Editing a nanobody against a putative methyltransferase

The target is a putative methyltransferase from Paraflavitalea sp. BL16E.

Target sequence: MVRYKPIKLPKGVPLNRVLDNSARELYKPAIDKLFQLVPDAMARKIPEANVQQAFVFDTICRYTKGKKAPKILCIGSFEDTACMSLKAVGYEVEEIDPSINCDLRTHFMKPTTIKGSYDVVFSTSVIEHVTLDTVFMAQVSALLKPGGMGITTCDFKEGWVPGDSKPDVDERLYTQHDLRERFLPVMSDCVLVDEPQWDCPNPDFTLIGIYQYTFATFVVKKTPRGVAK

Starting nanobody, numbered sequentially rather than by an antibody scheme: EVQLVESGGGLVQPGGSLRLSCAASGSSISFYLPAWYRQAPGKGRELVAGISRSGRTSYADSVKGRFTISRDNAKNTLYLQMNSLRPEDTAVYYCAFIPGSGTVSGRFLYWGQGTLVTVSS

Here is the predicted structure of the unmutated complex.
Amino acid sequence: MVRYKPIKLPKGVPLNRVLDNSARELYKPAIDKLFQLVPDAMARKIPEANVQQAFVFDTICRYTKGKKAPKILCIGSFEDTACMSLKAVGYEVEEIDPSINCDLRTHFMKPTTIKGSYDVVFSTSVIEHVTLDTVFMAQVSALLKPGGMGITTCDFKEGWVPGDSKPDVDERLYTQHDLRERFLPVMSDCVLVDEPQWDCPNPDFTLIGIYQYTFATFVVKKTPRGVAK
Amino acid sequence: EVQLVESGGGLVQPGGSLRLSCAASGSSISFYLPAWYRQAPGKGRELVAGISRSGRTSYADSVKGRFTISRDNAKNTLYLQMNSLRPEDTAVYYCAFIPGSGTVSGRFLYWGQGTLVTVSS
Repeated sequence: MVRYKPIKLPKGVPLNRVLDNSARELYKPAIDKLFQLVPDAMARKIPEANVQQAFVFDTICRYTKGKKAPKILCIGSFEDTACMSLKAVGYEVEEIDPSINCDLRTHFMKPTTIKGSYDVVFSTSVIEHVTLDTVFMAQVSALLKPGGMGITTCDFKEGWVPGDSKPDVDERLYTQHDLRERFLPVMSDCVLVDEPQWDCPNPDFTLIGIYQYTFATFVVKKTPRGVAK
Repeated sequence: EVQLVESGGGLVQPGGSLRLSCAASGSSISFYLPAWYRQAPGKGRELVAGISRSGRTSYADSVKGRFTISRDNAKNTLYLQMNSLRPEDTAVYYCAFIPGSGTVSGRFLYWGQGTLVTVSS
């Protein structure tokens, strides 16, 4: 059995943040664990971007400590090393991906899909490829059980506007405005798990030497229904 | 499955030229962001050159002005023209097909097997 001990987060370091070089240093033990768990898959990923899957893996392991058989959904699971690594350490992860079975919208509409039932719903750099991204996030919130955690990572660039440079495959790069003003309002029964630190005027990731940006996390918890009574 | 095969490496004197080719099969080069990387003995892989779908190029500072990346979508082939070669260009050269980070398809980064370039006086 491969053991993993979640990182002890320093005081004042939120889960809602940019995943810059300081995050690569903080999450290095999780990155190293992914290389141990799924070495062939990790060798085929962009090294500087691996902090995203490491963050997701570590956060899920921390959140689910002590939970028996948590119900976890991975959106965009094809070749996702966080998903593969969670399974390698013994989690059961429900997987959806258009290249395997279906997209989120199709999954959501199935009569067999129980809303309000997931302990964790996560996606790693999927949302920037989704045209109806607010619908996507609303569906994520509807799938979460009270107290459940939604974890999203995305390509992020402070100040980006439509028409600015972006990777060919992305619909957009995300900004603080997108996270605060477009996503949170469609997830009215969720709150950010902490005070976010998304300021990033000098992003430190460059894709193929052409596109300079960073990654951001968007981590919410669905409010307990009994508390809202 | 995507397969990438590099060719065109070899031994060359300083100041010489080589042209590397990367033949792709199993998918179209147009679905990826193609790039050239290199790895010298005892060092990590480093980006040498990248090219976008629109033809925008990028080069490592150490090769700028000497190397030219190009592609031929009809031949499904990526090229690296290397001029004014220096001993410090000695490395194994890899072509790579890079998906956008976190694509909906979740595609892996694909690497070729590499082709050795040796620049020696």

Every structure and every change in binding described here is computed from predicted complexes, and none is measured.

The first step, G50P/S52Y/I98T, yields a far looser predicted binder than the starting design. Beforehand, the binder's G50 and S52 in CDR2 lightly touch target I208 and I210, while its I98 in CDR3 rests against target I46 and I208. The variant cannot be placed reliably on the target, so its contacts are unknown, and no single edit can be blamed. The starting design remains the current lead.

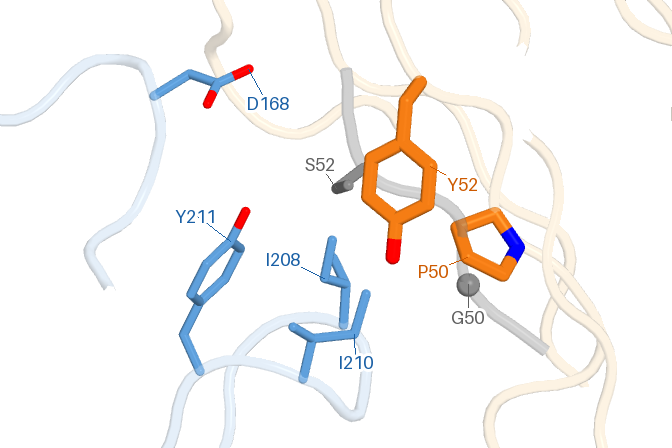
S52Y and G50P near target D168, I208, I210 and Y211, with old side chains in gray, new ones in orange and target residues in blue. Each close-up shows one of several predicted models, with close polar atoms joined by dashes; the description keeps to bonds found in a majority of the models.

With S52F alone, the binder's predicted hold on the target loosens. The serine grazes target D168, I208, I210 and Y211, and the phenylalanine variant has no dependable pose. Although several of these neighbors are hydrophobic, there may be too little room among them for a ring.

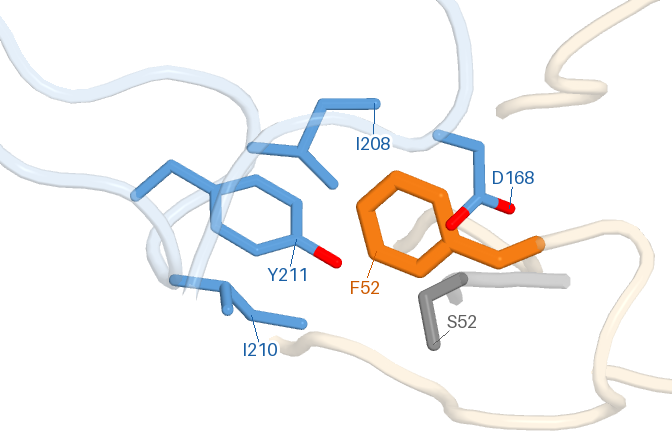
S52F among target D168, I208, I210 and Y211.

S58L moves predicted binding downward. This CDR2 serine lies against target G209 and hydrogen-bonds to its backbone. Leucine removes the hydroxyl and adds bulk, and without a trustworthy model of the new complex, either could be the cause.

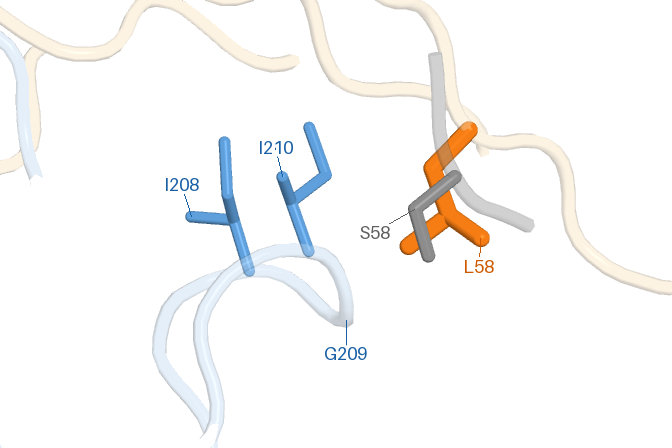
S58L beside target I208, G209 and I210.

Binding after G50M is predicted to be far weaker. Glycine, with no side chain, sits just against target I208 and I210, whereas the methionine variant finds no convincing placement. A long side chain here probably keeps CDR2 from approaching the target.

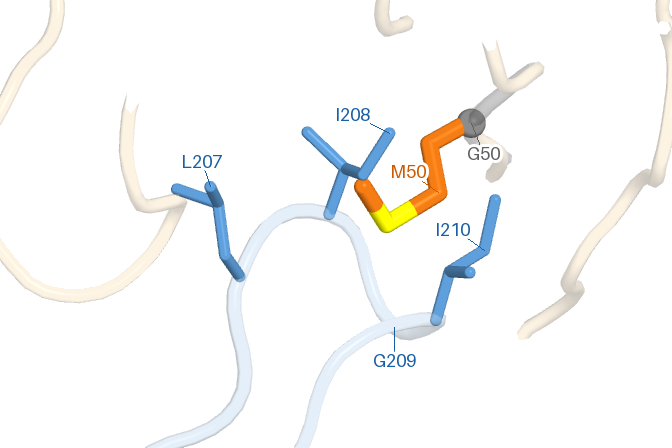
G50M, overlaid on the earlier design's pose, with target L207, I208, G209 and I210.

The next step is S54T, and computed affinity worsens. The serine, also in CDR2, only brushes target D168, and the variant's pose is uncertain. The contacts do not explain why one added methyl group matters.

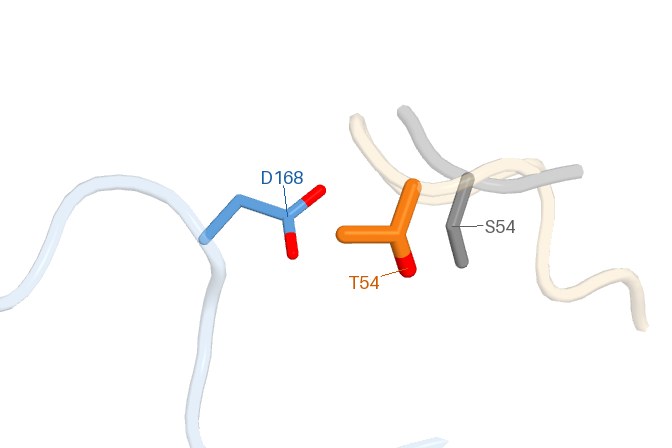
S54T next to target D168.

L33R, applied to the current lead, yields a much looser binder in the prediction. The CDR1 leucine nestles against target L207 and I208. No reliable pose emerges with arginine, plausibly because a charged group is costly to bury against these nonpolar side chains.

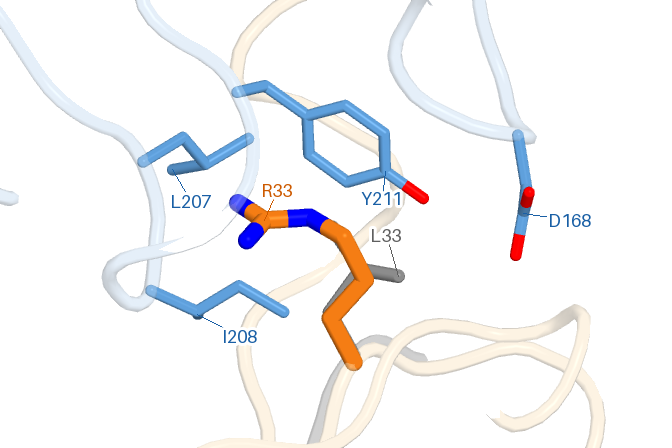
L33R, overlaid on the earlier design's pose, with target D168, L207, I208 and Y211.

With G50A/S101I/F108W, the modelled hold loosens greatly. In the current lead's CDR3, S101 skims a patch that includes target H129 and Y213, and F108 lies against target A41, R44, K45 and E79. The new contacts cannot be established. Losing G50 is a reasonable suspect given G50M, but alanine is not tested alone.

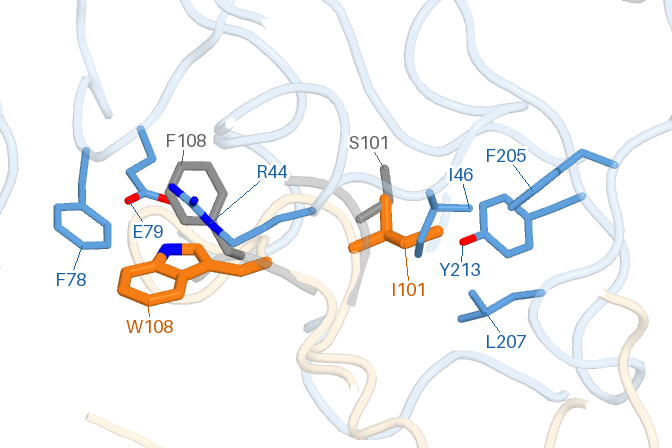
F108W and S101I with target residues including R44, E79, L207 and Y213.

For S58G, the predicted direction of binding is upward. The serine's hydrogen bond to target G209 disappears, leaving only light contact with target I208, G209 and I210, but binder G50 gains a backbone-to-backbone hydrogen bond with target I208. Removing the side chain seems to let the two main chains meet, which suggests that the trouble with S58L is bulk rather than the missing hydroxyl. S58G is carried forward in the current lead.

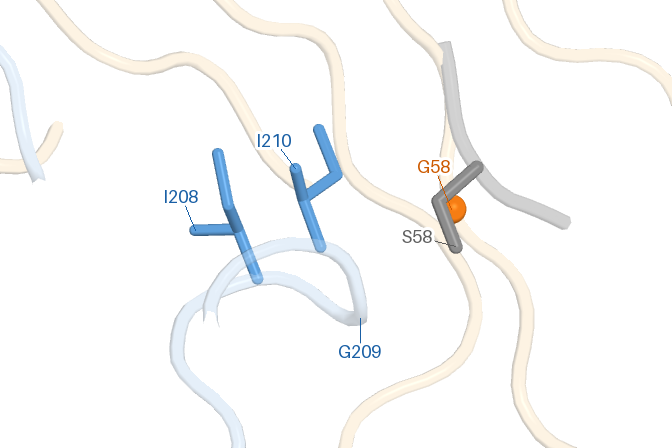
S58G beside target I208, G209 and I210.

Binding after G100S is expected to be about the same. Glycine and serine alike make only glancing contact with target D168 and V169, so the hydroxyl appears to be tolerated without contributing. The edit is not kept.

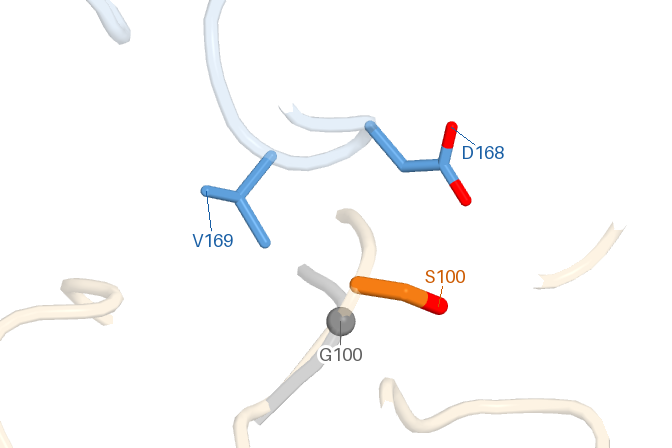
G100S near target D168 and V169.

Next comes G50R/S52D/G58H, and predicted affinity worsens sharply. Three small residues facing target I208 and I210 all grow, including the glycine that now bonds to the I208 backbone. The complex can no longer be modelled with confidence. Crowding would agree with the earlier single edits at these positions, though the new charges may also matter.

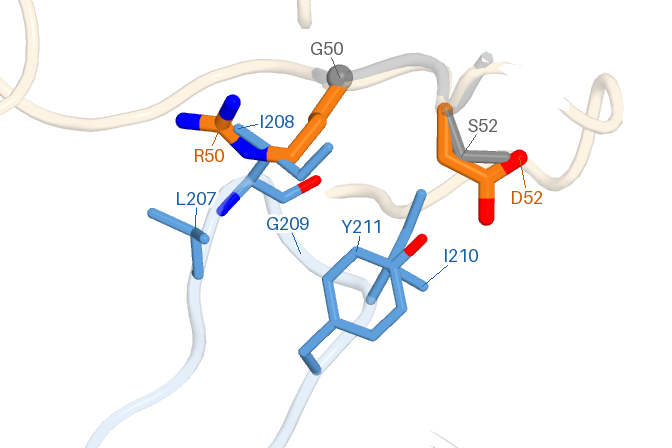
G50R and S52D, overlaid on the earlier design's pose, with target L207 through Y211.

T103G/F108N yields a tighter predicted binder. Binder position 103 stays in light contact, shifting from target V126 and H129 to G76, D97 and H129. At 108, the phenylalanine's contacts with target A41, R44, K45 and E79 give way to asparagine resting on target F78. Elsewhere, binder L33 gains packing against target V169, and binder R53 a backbone hydrogen bond to target D168. A polar residue may suit the charged surroundings of 108, and glycine may let CDR3 settle differently, but the two effects cannot be separated. Both edits join the current lead.

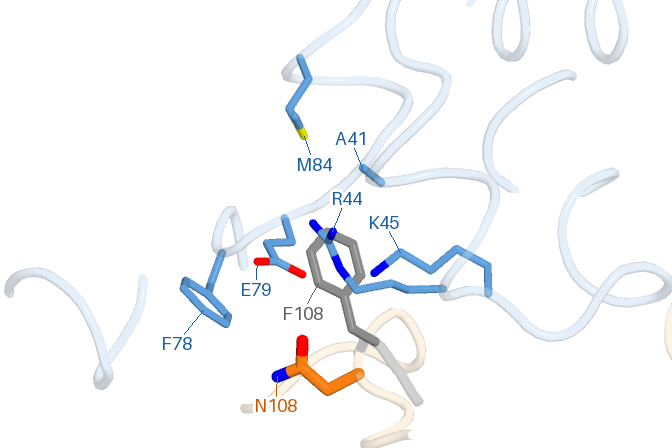
F108N with target A41, R44, K45, F78, E79 and M84.

With P34L/V104S/L109Q, the computed hold tightens. Binder position 34 only brushes target I208 before and after. Where V104 grazes target S125, the new serine hydrogen-bonds to target D97. Q109 keeps the leucine's packing on target I46, gives up that on R44 and K45, and makes a backbone-to-backbone hydrogen bond with R44. The binder's S105 and G106 also gain main-chain bonds with target G76 and T124 respectively, and its L33 adds packing on target L207. Better hydrogen bonding along CDR3 is a likely explanation, although no edit is isolated. All three are carried forward.

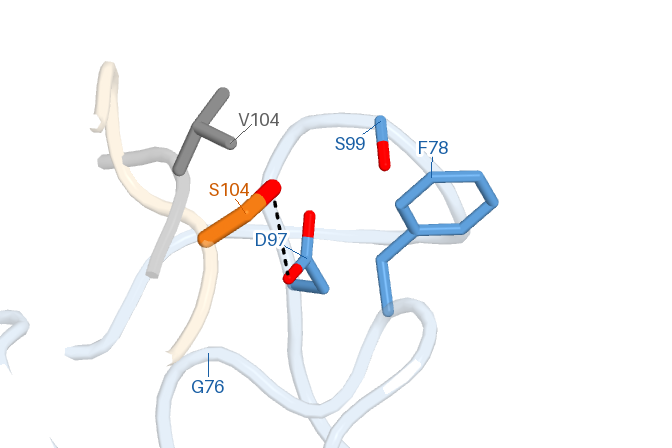
V104S with target G76, F78, D97 and S99.

L33E/G58A/G102P sends predicted binding steeply downward. In the current lead, L33 sits among target V169, L207, I208 and Y211. Glutamate keeps the last two and hydrogen-bonds to the backbone of target D168, but brings its negative charge close to that aspartate's. Binder A58 presses on target G209 and I210, while P102, like the glycine, hardly meets target H129. Binder S105 loses its bond to the target T124 backbone, and binder R107 its packing on target L207. Repulsion and reduced hydrophobic contact at 33 probably contribute.

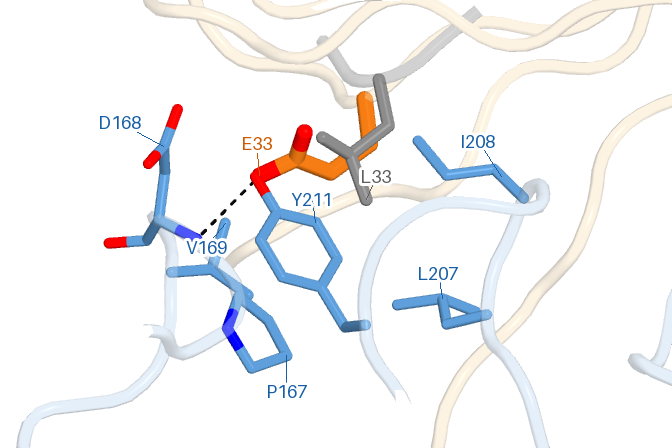
L33E with target P167, D168, V169, L207, I208 and Y211.

Binding after F31I/L33E/G58A is modelled as far weaker. Binder position 31 remains marginal beside target V169, and A58 again meets target G209 and I210. E33 bonds to the backbones of target D168 and V169, but packs only against V169 and again lies near the charge of D168. Binder R107 gains a salt bridge with target E128, while binder S105 loses its bond with target G76. The new polar contacts evidently do not compensate. This step shares both L33E and G58A with the previous one, so their costs remain entangled.

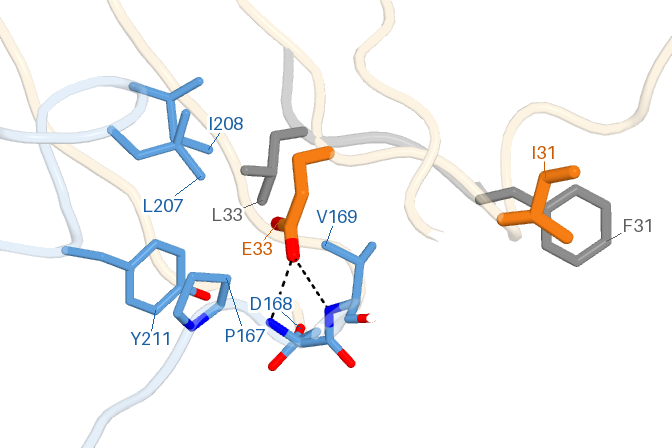
L33E and F31I with target residues including D168, V169, L207 and I208.

On making F31Y/G58D/S101D, computed affinity worsens greatly. Binder position 31 loses its faint contact with target V169, D58 pushes against target G209 and I210, and D101 trades the serine's packing on target H129 for a slight touch of V169. The binder's L33 and R53 stop packing on target V169, and its S54 loses a backbone hydrogen bond to target D168. A side chain at 58 may displace CDR2, though the other edits could share the responsibility.

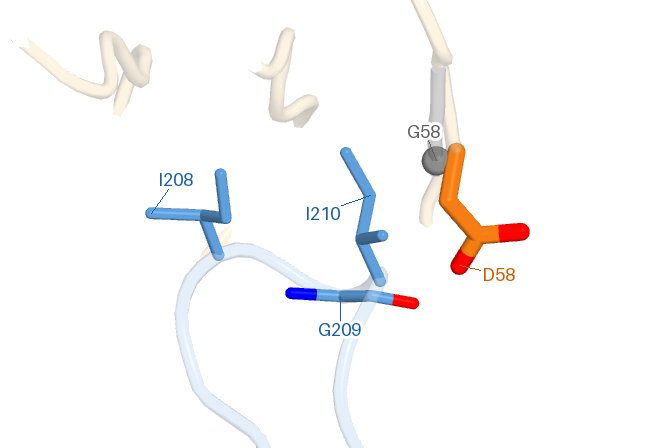
G58D beside target I208, G209 and I210.

R56I yields a binder predicted to be roughly equivalent to the current lead. The CDR2 arginine hydrogen-bonds to target S165 and lies against target I210, whereas isoleucine merely grazes I210. Those contacts apparently add little net benefit. The edit is not kept.

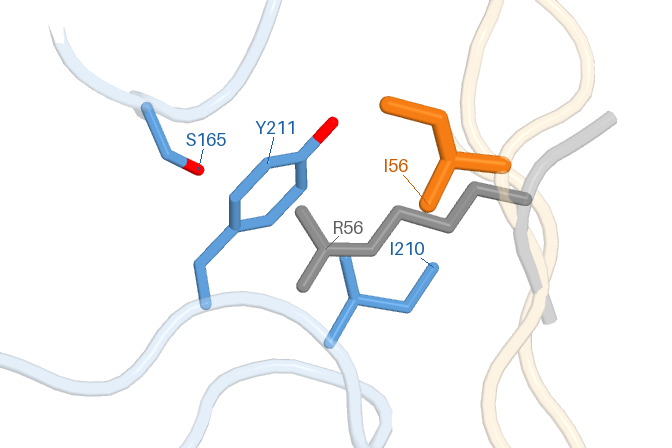
R56I with target S165, I210 and Y211.

The best design overall carries P34L/S58G/T103G/V104S/F108N/L109Q. Its interface is modelled with confidence, and it is predicted to bind far better than the starting nanobody.

Final sequence: EVQLVESGGGLVQPGGSLRLSCAASGSSISFYLLAWYRQAPGKGRELVAGISRSGRTGYADSVKGRFTISRDNAKNTLYLQMNSLRPEDTAVYYCAFIPGSGGSSGRNQYWGQGTLVTVSS

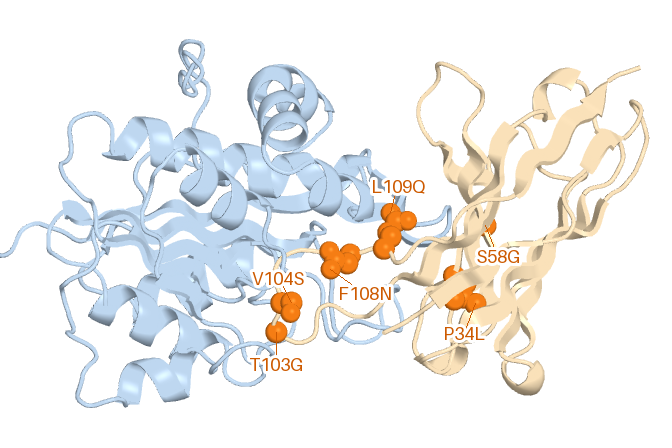
The whole final complex, with the target in pale blue, the binder in pale orange and side chains that differ from the start as orange spheres.

The predictions favor a binder that fits closely around the target's hydrophobic stretch from L207 to Y211. Binder L33, supported by A35 and L47, supplies nonpolar contact with target I208. The facing part of CDR2 does best when small, with glycine at 50 and 58 and serine at 52 and 54. In that arrangement, G50 bonds to the backbone of target I208, and the backbones of R53 and S54 bond to target D168.

Along CDR3, the favored design has small residues from 101 to 106 and longer polar ones after them. Binder S104 bonds to target D97, S105 to target G76, D80 and T124, and G106 to target T124. Binder R107 forms salt bridges with target D155 and D170, N108 bonds to target K45 and E79, and Q109 pairs with the backbone of target R44. The CDR3 edits are supported as groups rather than individually, while binder positions 56 and 100 each tolerate the one substitution tried. Above all, the predictions argue against charge at binder position 33 and added bulk at 50, 52 and 58.